The starting design was a 118-residue nanobody (VHH) directed at a heavy-metal-associated domain-containing protein from Acidocella sp.

Target sequence: MTGIQKAEGQWHEFAVPEMHCGGCVRAIEAAVKAVEPDALVVAELEARRVKVKGTLAAGVYQEAIEGAGFDARLV

Starting nanobody: QVQLVESGGGLVQAGGSLRLSCAASGSPISIYIVGWYRQAPGKQRDFLAVIFTSGSIYYADSVKGRFTISRDNAKNTAYLQMNSLKVEDTAVYYCAATDVSADPETYWGQGTQVTVSS

Computed backbone of the complex, before any changes:
Amino acid sequence: MTGIQKAEGQWHEFAVPEMHCGGCVRAIEAAVKAVEPDALVVAELEARRVKVKGTLAAGVYQEAIEGAGFDARLV
Amino acid sequence: QVQLVESGGGLVQAGGSLRLSCAASGSPISIYIVGWYRQAPGKQRDFLAVIFTSGSIYYADSVKGRFTISRDNAKNTAYLQMNSLKVEDTAVYYCAATDVSADPETYWGQGTQVTVSS
């Protein structure tokens, strides 16, 4: 426990047109959680959308998704 | 499958520097997202730095400007250069390699102790 109050995370949404399967979803989740283990990742496979709730800038999550091999565009 | 072995930990005075190594075997380190983490007694494991397969790098705010992650693909090794060490940096340091294929897996090293004395 620290004496410092942290800001709550916020949701960011990304279009991920190359996300076609459950394996893609798992790869994206693994990449995001490598940077922020407590982040929440919600993938909507049919819509080709990934939502991330976390405390970092949206660009960090975009880089993580792209690091997993998928183009990502902040919506 | 990749096996990771951390080395380079030890005892250092505050203000000093250490370089940690994460030697990979069984697979090329270049195909993984490689991260460094630490865990102090009684605390949760903290993220420190990551190098993505693209080569992009991100640092936790607590270590930005003091720590540098790098990767040498020819030596199959990742590094964490730690400068301006503080007593609060005392922890067990771990590297991890994350496979971002269709069936992802994270592989952890055994950890290396870093102790910073005042």

Residues are numbered sequentially along each chain, not by an antibody scheme. Every structure and binding outcome described here came from computation, not experiment.

The nanobody lay across two alanine-rich stretches of target helix. Its CDR1 and CDR3 loops met the stretch from Arg26 to Val35, while CDR2 reached over to the one from Val60 to Ala68. The binder's framework also took part: Tyr37 hydrogen-bonded to the backbone of target Ala34, and Phe47 rested on target Val35. Each step mutated the best design so far, called the parent.

## Step 1: Phe52Arg

Phe52, in CDR2, lay against target Val35, Ala64 and Gly67. The Phe52Arg variant's predicted binding was weaker than the parent's. No reliable binding pose emerged, plausibly because a charged side chain was ill suited to this nonpolar patch.

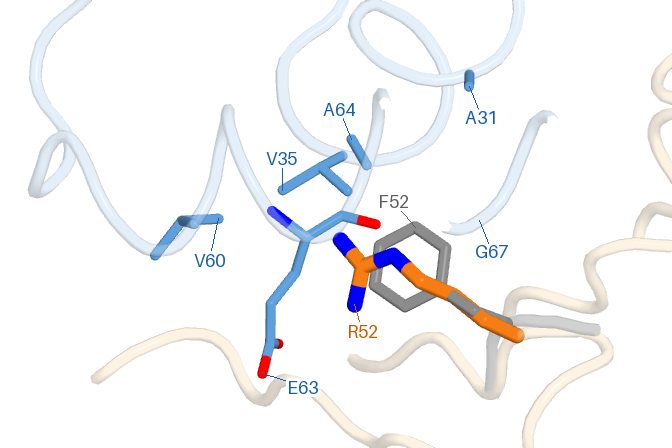
Phe52Arg overlaid on the parent's pose near target Val35, Ala64 and Gly67, with the old side chain gray, the new one orange and target residues blue. Dashes in these pictures mark polar contacts in a single prediction; some don't hold up in repeat predictions, and the text doesn't count them.

## Step 2: Ser101Gly + Ala102Tyr + Pro104Ala

In CDR3, Ser101 grazed target Gly23 and Ala27, Ala102 made a backbone hydrogen bond to target Arg26, and Pro104 rested on target Arg26, Ala27 and Ala30. The binder bearing these mutations underperformed the parent in the prediction and could not be placed with confidence. Adding a glycine and removing a proline may have loosened the loop, though no mutation was tested separately.

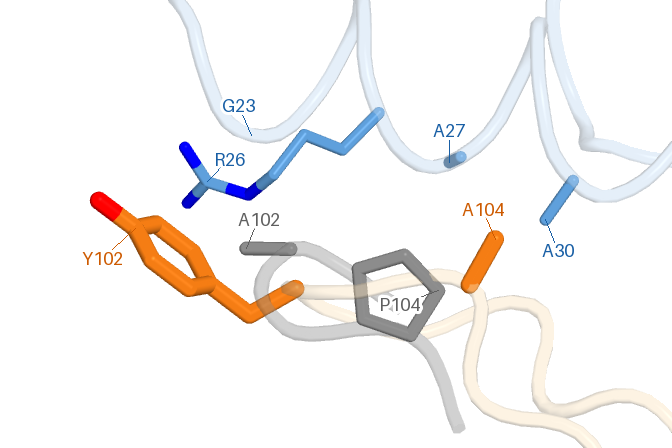
Ala102Tyr and Pro104Ala overlaid on the parent's pose near target Arg26, Ala27 and Ala30.

## Step 3: Phe52Tyr + Val100Arg + Ser101Gly

This step changed Phe52 and the lightly engaged Ser101 together with CDR3's Val100, which touched target Ala31 and Ala68. Predicted binding deteriorated, and the pose became uncertain. A hydroxyl and a charge had been introduced at nonpolar contacts, and either could have been costly.

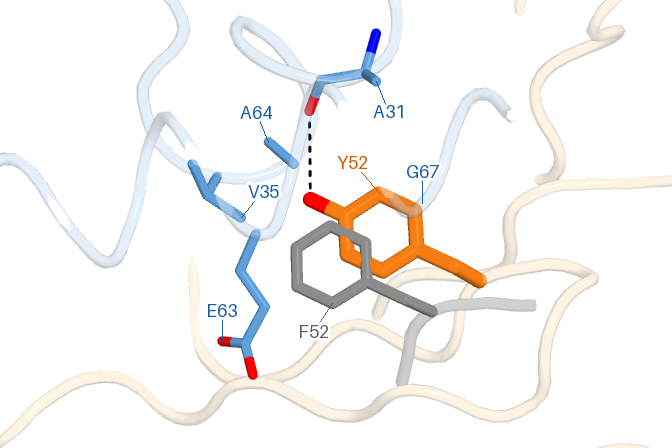
Phe52Tyr beside target Val35, Ala64 and Gly67.

## Step 4: Phe52Met + Ser56Lys + Pro104Glu

Here the packing residues Phe52 and Pro104 were replaced along with CDR2's Ser56, which only brushed target Glu63. The combination was expected to weaken the complex. The new charges might in principle have paired with target Glu63 and Arg26, but there was no dependable pose to support this or to identify the cause of the loss.

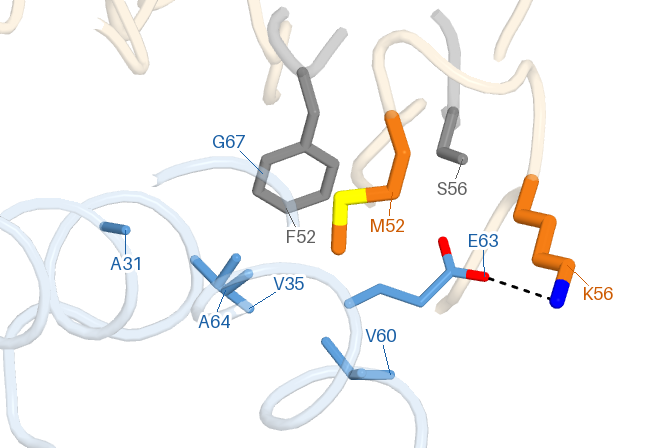
Phe52Met and Ser56Lys near target Val35, Glu63, Ala64 and Gly67.

## Step 5: Ile33Phe + Phe52Tyr + Ser101Arg

Ile33, in CDR1, sat on target Ala31; Phe52 and Ser101 had their original contacts. With all three mutated, the binder was predicted to grip more loosely than the parent, and its position was unresolved. Every new side chain was larger, so crowding was one possible cause. The starting design remained the parent.

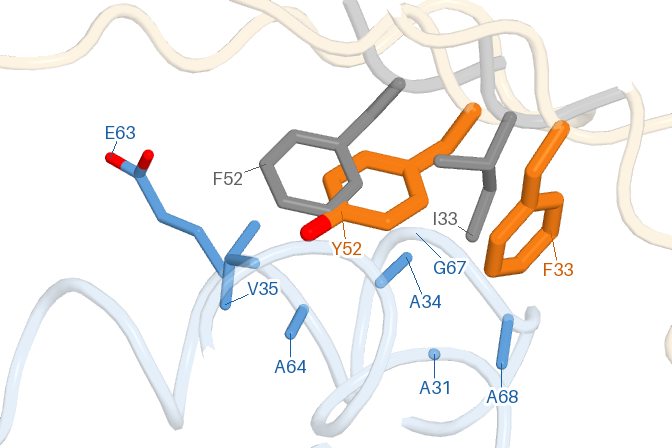
Ile33Phe and Phe52Tyr near target Ala31, Ala34, Val35 and Ala64.

## Step 6: Tyr58His

Tyr58, in CDR2, leaned on target Val35, Leu56 and Val60. Tyr58His was predicted to make little difference to affinity and was not kept. Histidine retained only the contact with target Val60, suggesting that the tyrosine's wider reach had brought little net benefit.

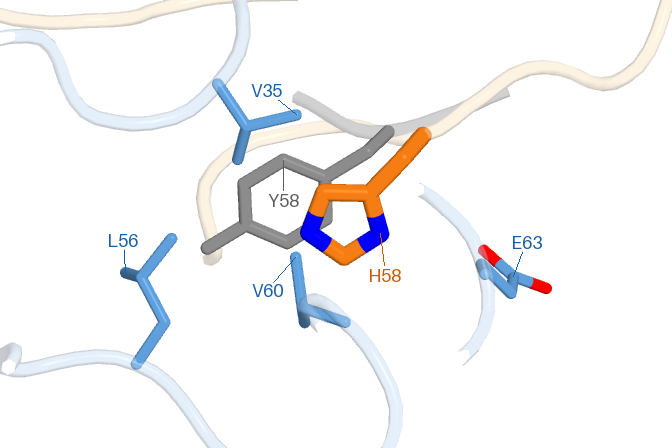
Tyr58His beside target Val35, Leu56 and Val60.

## Step 7: Tyr58Leu

The same tyrosine, on target Val35, Leu56 and Val60, was next replaced by an aliphatic residue. This variant's computed binding was far stronger than the parent's, and it became the new parent.

Leu58 settled against target Glu63 and Ala64, and the whole pose shifted. Binder Ile33 gained target Ala30 and Ala34, and binder Val50 also reached Ala34. In exchange, Phe52 left target Val35, Val100 left target Ala31, and Thr53 lost a hydrogen bond to the target's Gly67 backbone. A branched, nonpolar side chain probably let the nanobody seat itself better than either ring had allowed.

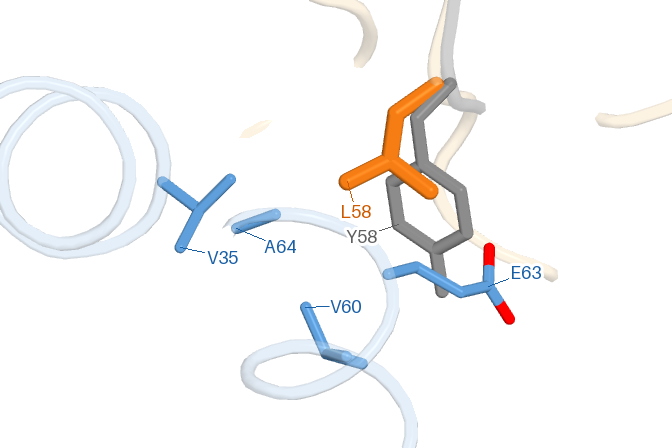
Tyr58Leu near target Val60, Glu63 and Ala64, with the old binder overlaid on the new pose.

## Step 8: Val100Trp

In the shifted pose, Val100 rested on target Ala30. The binder bearing Val100Trp fell far short of the parent in predicted binding. Tryptophan touched both Ala27 and Ala30 of the target, so the contacts alone did not explain the loss. The rigid indole may have been too bulky between loop and helix.

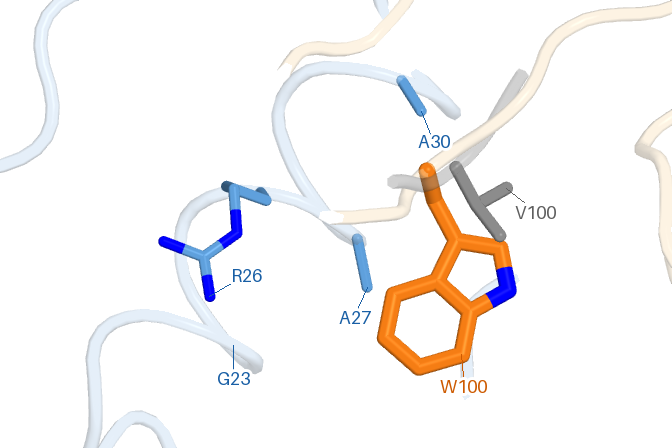
Val100Trp beside target Ala27 and Ala30.

## Step 9: Phe52Ser

Phe52 now covered target Ala31, Ala64 and Gly67. With Phe52Ser, modelled binding deteriorated sharply. Serine made no lasting contact, and a new one between binder Thr98 and target Ala34 did not compensate. Alanine and glycine leave a shallow, nonpolar surface, which probably needed a large hydrophobic partner to cover it.

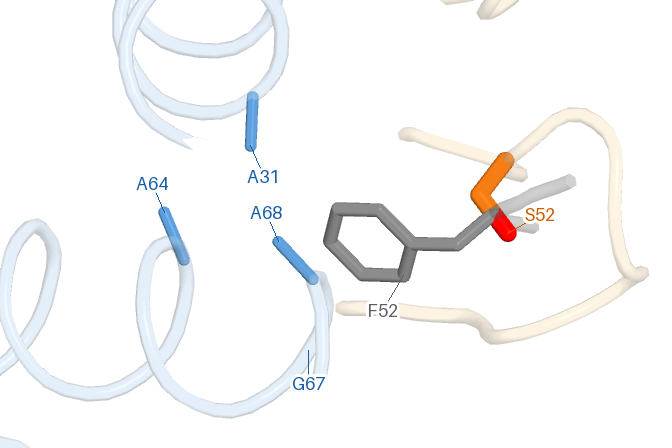
Phe52Ser beside target Ala31, Ala64 and Gly67.

## Step 10: Ile33Tyr

Ile33 lay along target Ala30, Ala31 and Ala34. Ile33Tyr was expected to strengthen the complex and was carried forward.

Tyrosine stayed on target Ala30 and Ala31 and added a hydrogen bond to the backbone of target Ala27. Binder Pro104 picked up target Glu29, while binder Val50 lost target Ala34 and Val35. Small side chains leave a helix's backbone accessible, so the gain likely came from a ring that could cover the alanines while presenting a hydroxyl to the main chain.

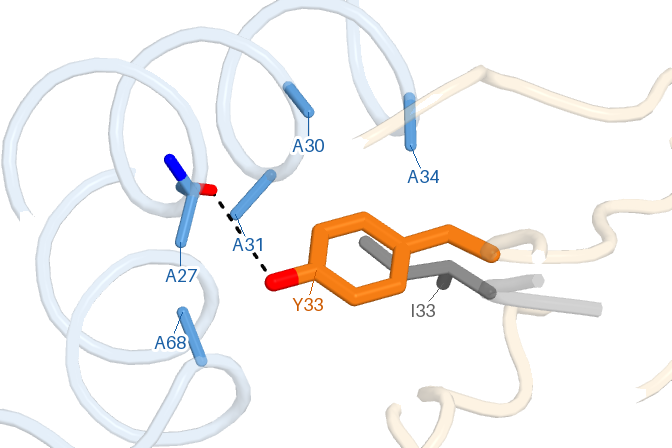
Ile33Tyr beside target Ala27, Ala30, Ala31 and Ala34.

## Step 11: Ser54Asn + Asp99Asn + Val100Gln

Ser54 in CDR2 skimmed target Gly67; in CDR3, Asp99 skimmed target Ala30 and Val100 packed against it. Once these mutations were made, the binder was predicted to grip more tightly, and all three passed into the new parent.

Asn54 hydrogen-bonded to the backbone of target Gly67, which binder Ser56 now also touched. Gln100 spanned target Ala27 and Ala30, while Asn99 remained peripheral. The hydrogen bond, the longer reach and the removal of a negative charge could each have helped, but their effects were not separated.

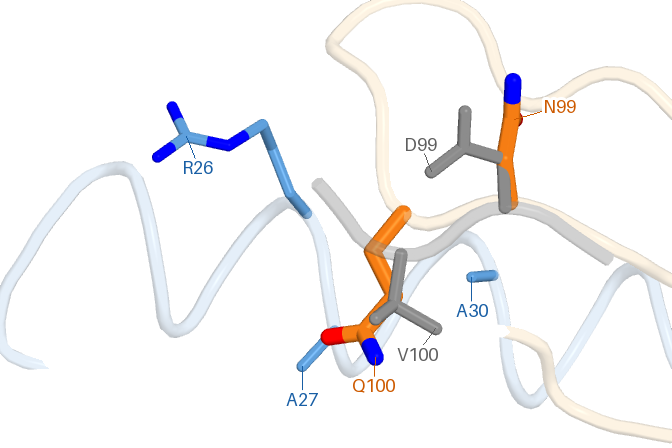
Asp99Asn and Val100Gln near target Arg26, Ala27 and Ala30.

## Step 12: Thr98Trp

Thr98, in CDR3, sat against target Ala30. Thr98Trp brought a large predicted loss of affinity and left no trustworthy pose. An indole probably could not fit where the compact threonine had approached the helix.

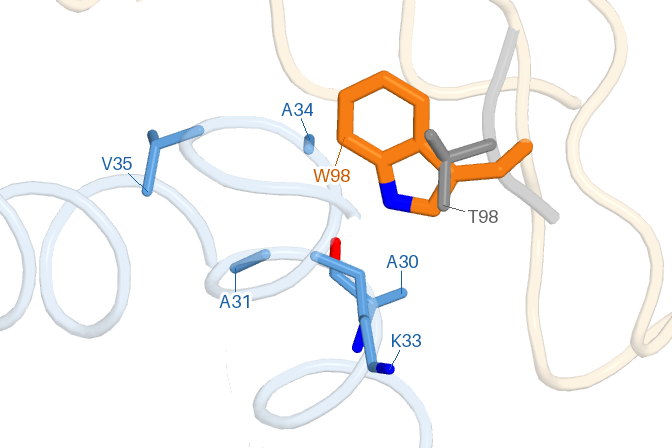
Thr98Trp overlaid on the parent's pose near target Ala30, Ala31 and Ala34.

## Step 13: Phe52Leu

Phe52 bridged the helices through target Ala31, Ala64, Gly67 and Ala68. The Phe52Leu variant's computed binding was weaker than the parent's.

Leucine reached only target Gly67 and Ala68, and binder Gln100 lost target Ala27. Binder Tyr37 gained target Pro37, and binder Ser56 hydrogen-bonded to the target's Gly67 backbone, but neither made up the difference. Hydrophobicity alone seemed insufficient without the breadth of the phenyl ring.

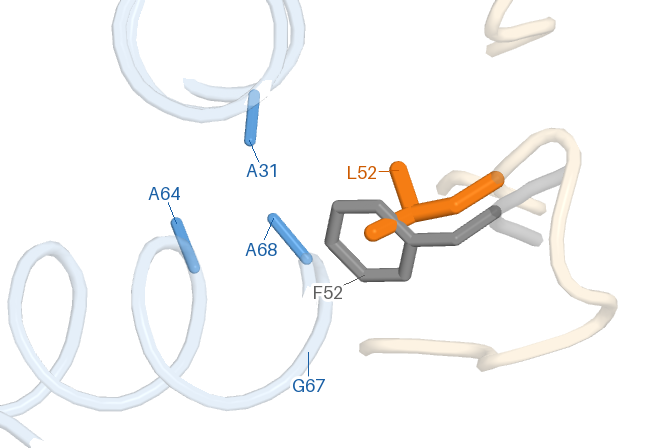
Phe52Leu beside target Ala31, Ala64, Gly67 and Ala68.

## Step 14: Gln100Leu

Gln100 lay across target Ala27 and Ala30. The binder bearing Gln100Leu performed like the parent in the prediction, so glutamine stayed. Leucine touched the same alanines, suggesting that the amide was not essential.

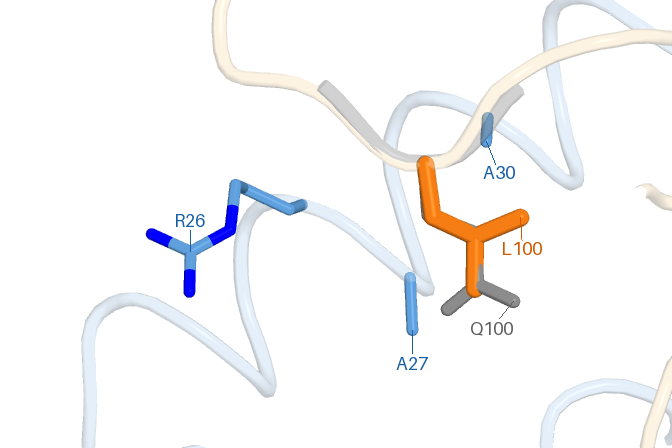
Gln100Leu beside target Ala27 and Ala30.

## Step 15: Gln100Ile

The same glutamine, on target Ala27 and Ala30, was then changed to isoleucine. Predicted binding held steady, and the parent was retained. Isoleucine touched only target Ala30, so reaching Ala27 appeared dispensable. The position seemed to accept medium-sized side chains, polar or not, though not the bulk of tryptophan.

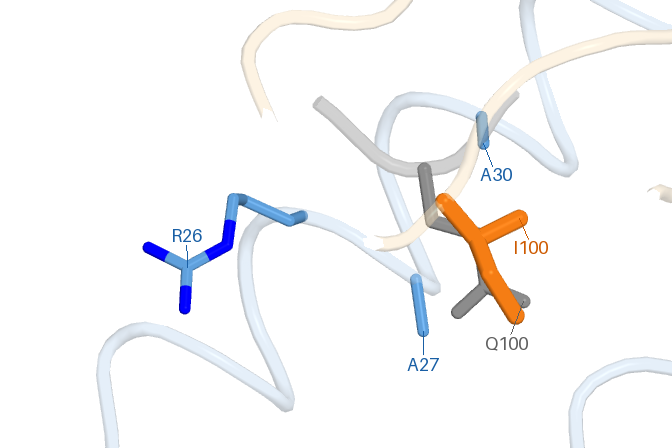
Gln100Ile near target Arg26, Ala27 and Ala30.

## Step 16: Pro104Val

Pro104 rested on target Glu29, Ala30 and Lys33. Pro104Val was expected to leave the complex about as stable as before and was not adopted. Valine kept target Glu29 and Ala30 and traded Lys33 for Arg26. Another compact, nonpolar residue could apparently do the proline's job.

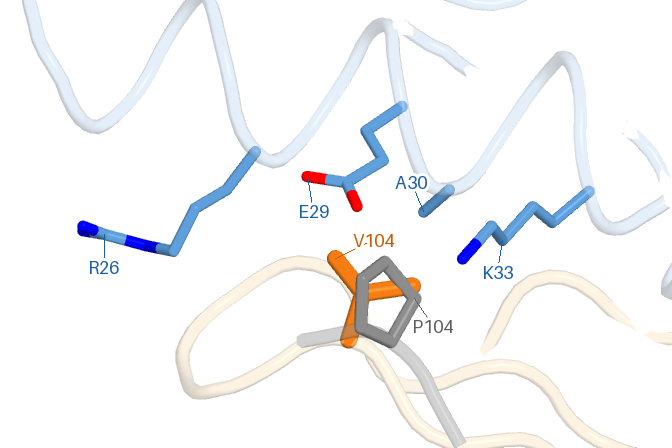
Pro104Val beside target Arg26, Glu29, Ala30 and Lys33.

## Step 17: Leu58Tyr + Thr98Leu + Ala102Ile

Leu58 packed against target Glu63 and Ala64, Thr98 met target Ala30, and Ala102 lightly touched target Arg26 and Glu29. With these mutations, the binder was predicted to hold on far more loosely, and no convincing pose was found. Each added bulk at the interface, but none could be singled out from this result.

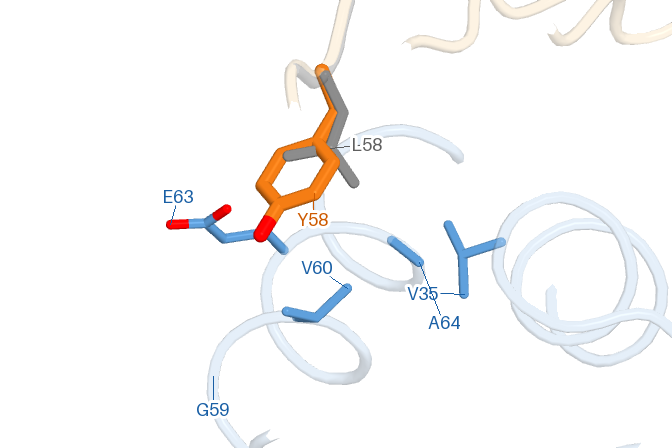
Leu58Tyr overlaid on the parent's pose near target Val60, Glu63 and Ala64.

## Step 18: Leu58Tyr

Leu58, on target Glu63 and Ala64, was returned to tyrosine with no other change. The prediction was a large loss of affinity.

Tyrosine touched target Val60 and Glu63 but not Ala64, and binder Tyr37 lost its packing against target Ala34. The ring probably disturbed the seating of the framework. This reversal showed that leucine still mattered after the later mutations, and that it could account for much of the loss in step 17.

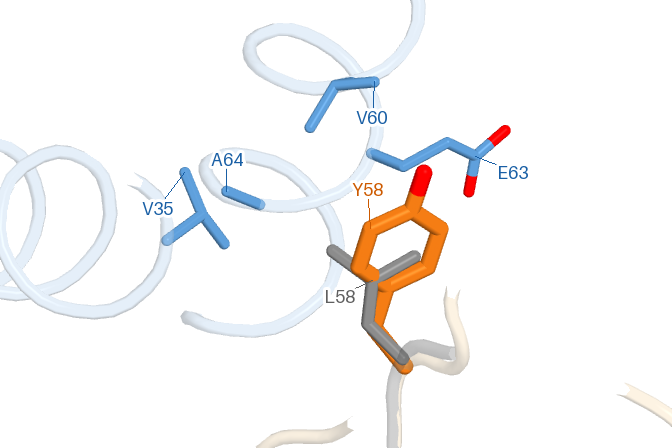
Leu58Tyr beside target Val60, Glu63 and Ala64.

## The final design and what the target wants

The best design was the one made in step 11, carrying Ile33Tyr + Ser54Asn + Tyr58Leu + Asp99Asn + Val100Gln. It had a confidently modelled interface and was predicted to bind far better than the start.

Final nanobody: QVQLVESGGGLVQAGGSLRLSCAASGSPISIYYVGWYRQAPGKQRDFLAVIFTNGSILYADSVKGRFTISRDNAKNTAYLQMNSLKVEDTAVYYCAATNQSADPETYWGQGTQVTVSS

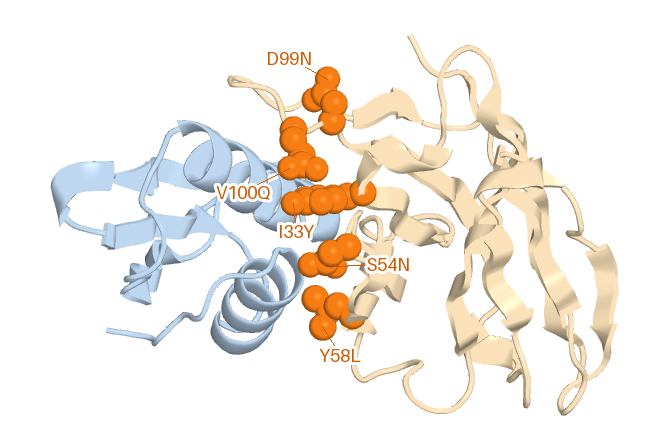
The final complex, with the target pale blue, the binder pale orange and side chains that differ from the start as orange spheres.

The predictions favored a binder that covered the target's alanine-rich helices with well-fitted nonpolar groups and hydrogen-bonded to their backbone. The clearest preferences were at binder positions 58, 52 and 33: leucine against target Glu63 and Ala64, phenylalanine bridging the helices, and tyrosine covering target alanines while bonding to Ala27. Asn54 added a bond to the target's Gly67 backbone, though its benefit was seen only in combination. Framework Tyr37, Phe47 and Trp108, never varied, met target Ala34, Val35 and Pro37, respectively.

In CDR3, the predictions favored modest size: threonine at 98, glutamine, leucine or isoleucine at 100, and proline or valine at 104. They argued against tryptophan at 98 or 100, tyrosine or histidine in place of Leu58, and a smaller or charged residue in place of Phe52.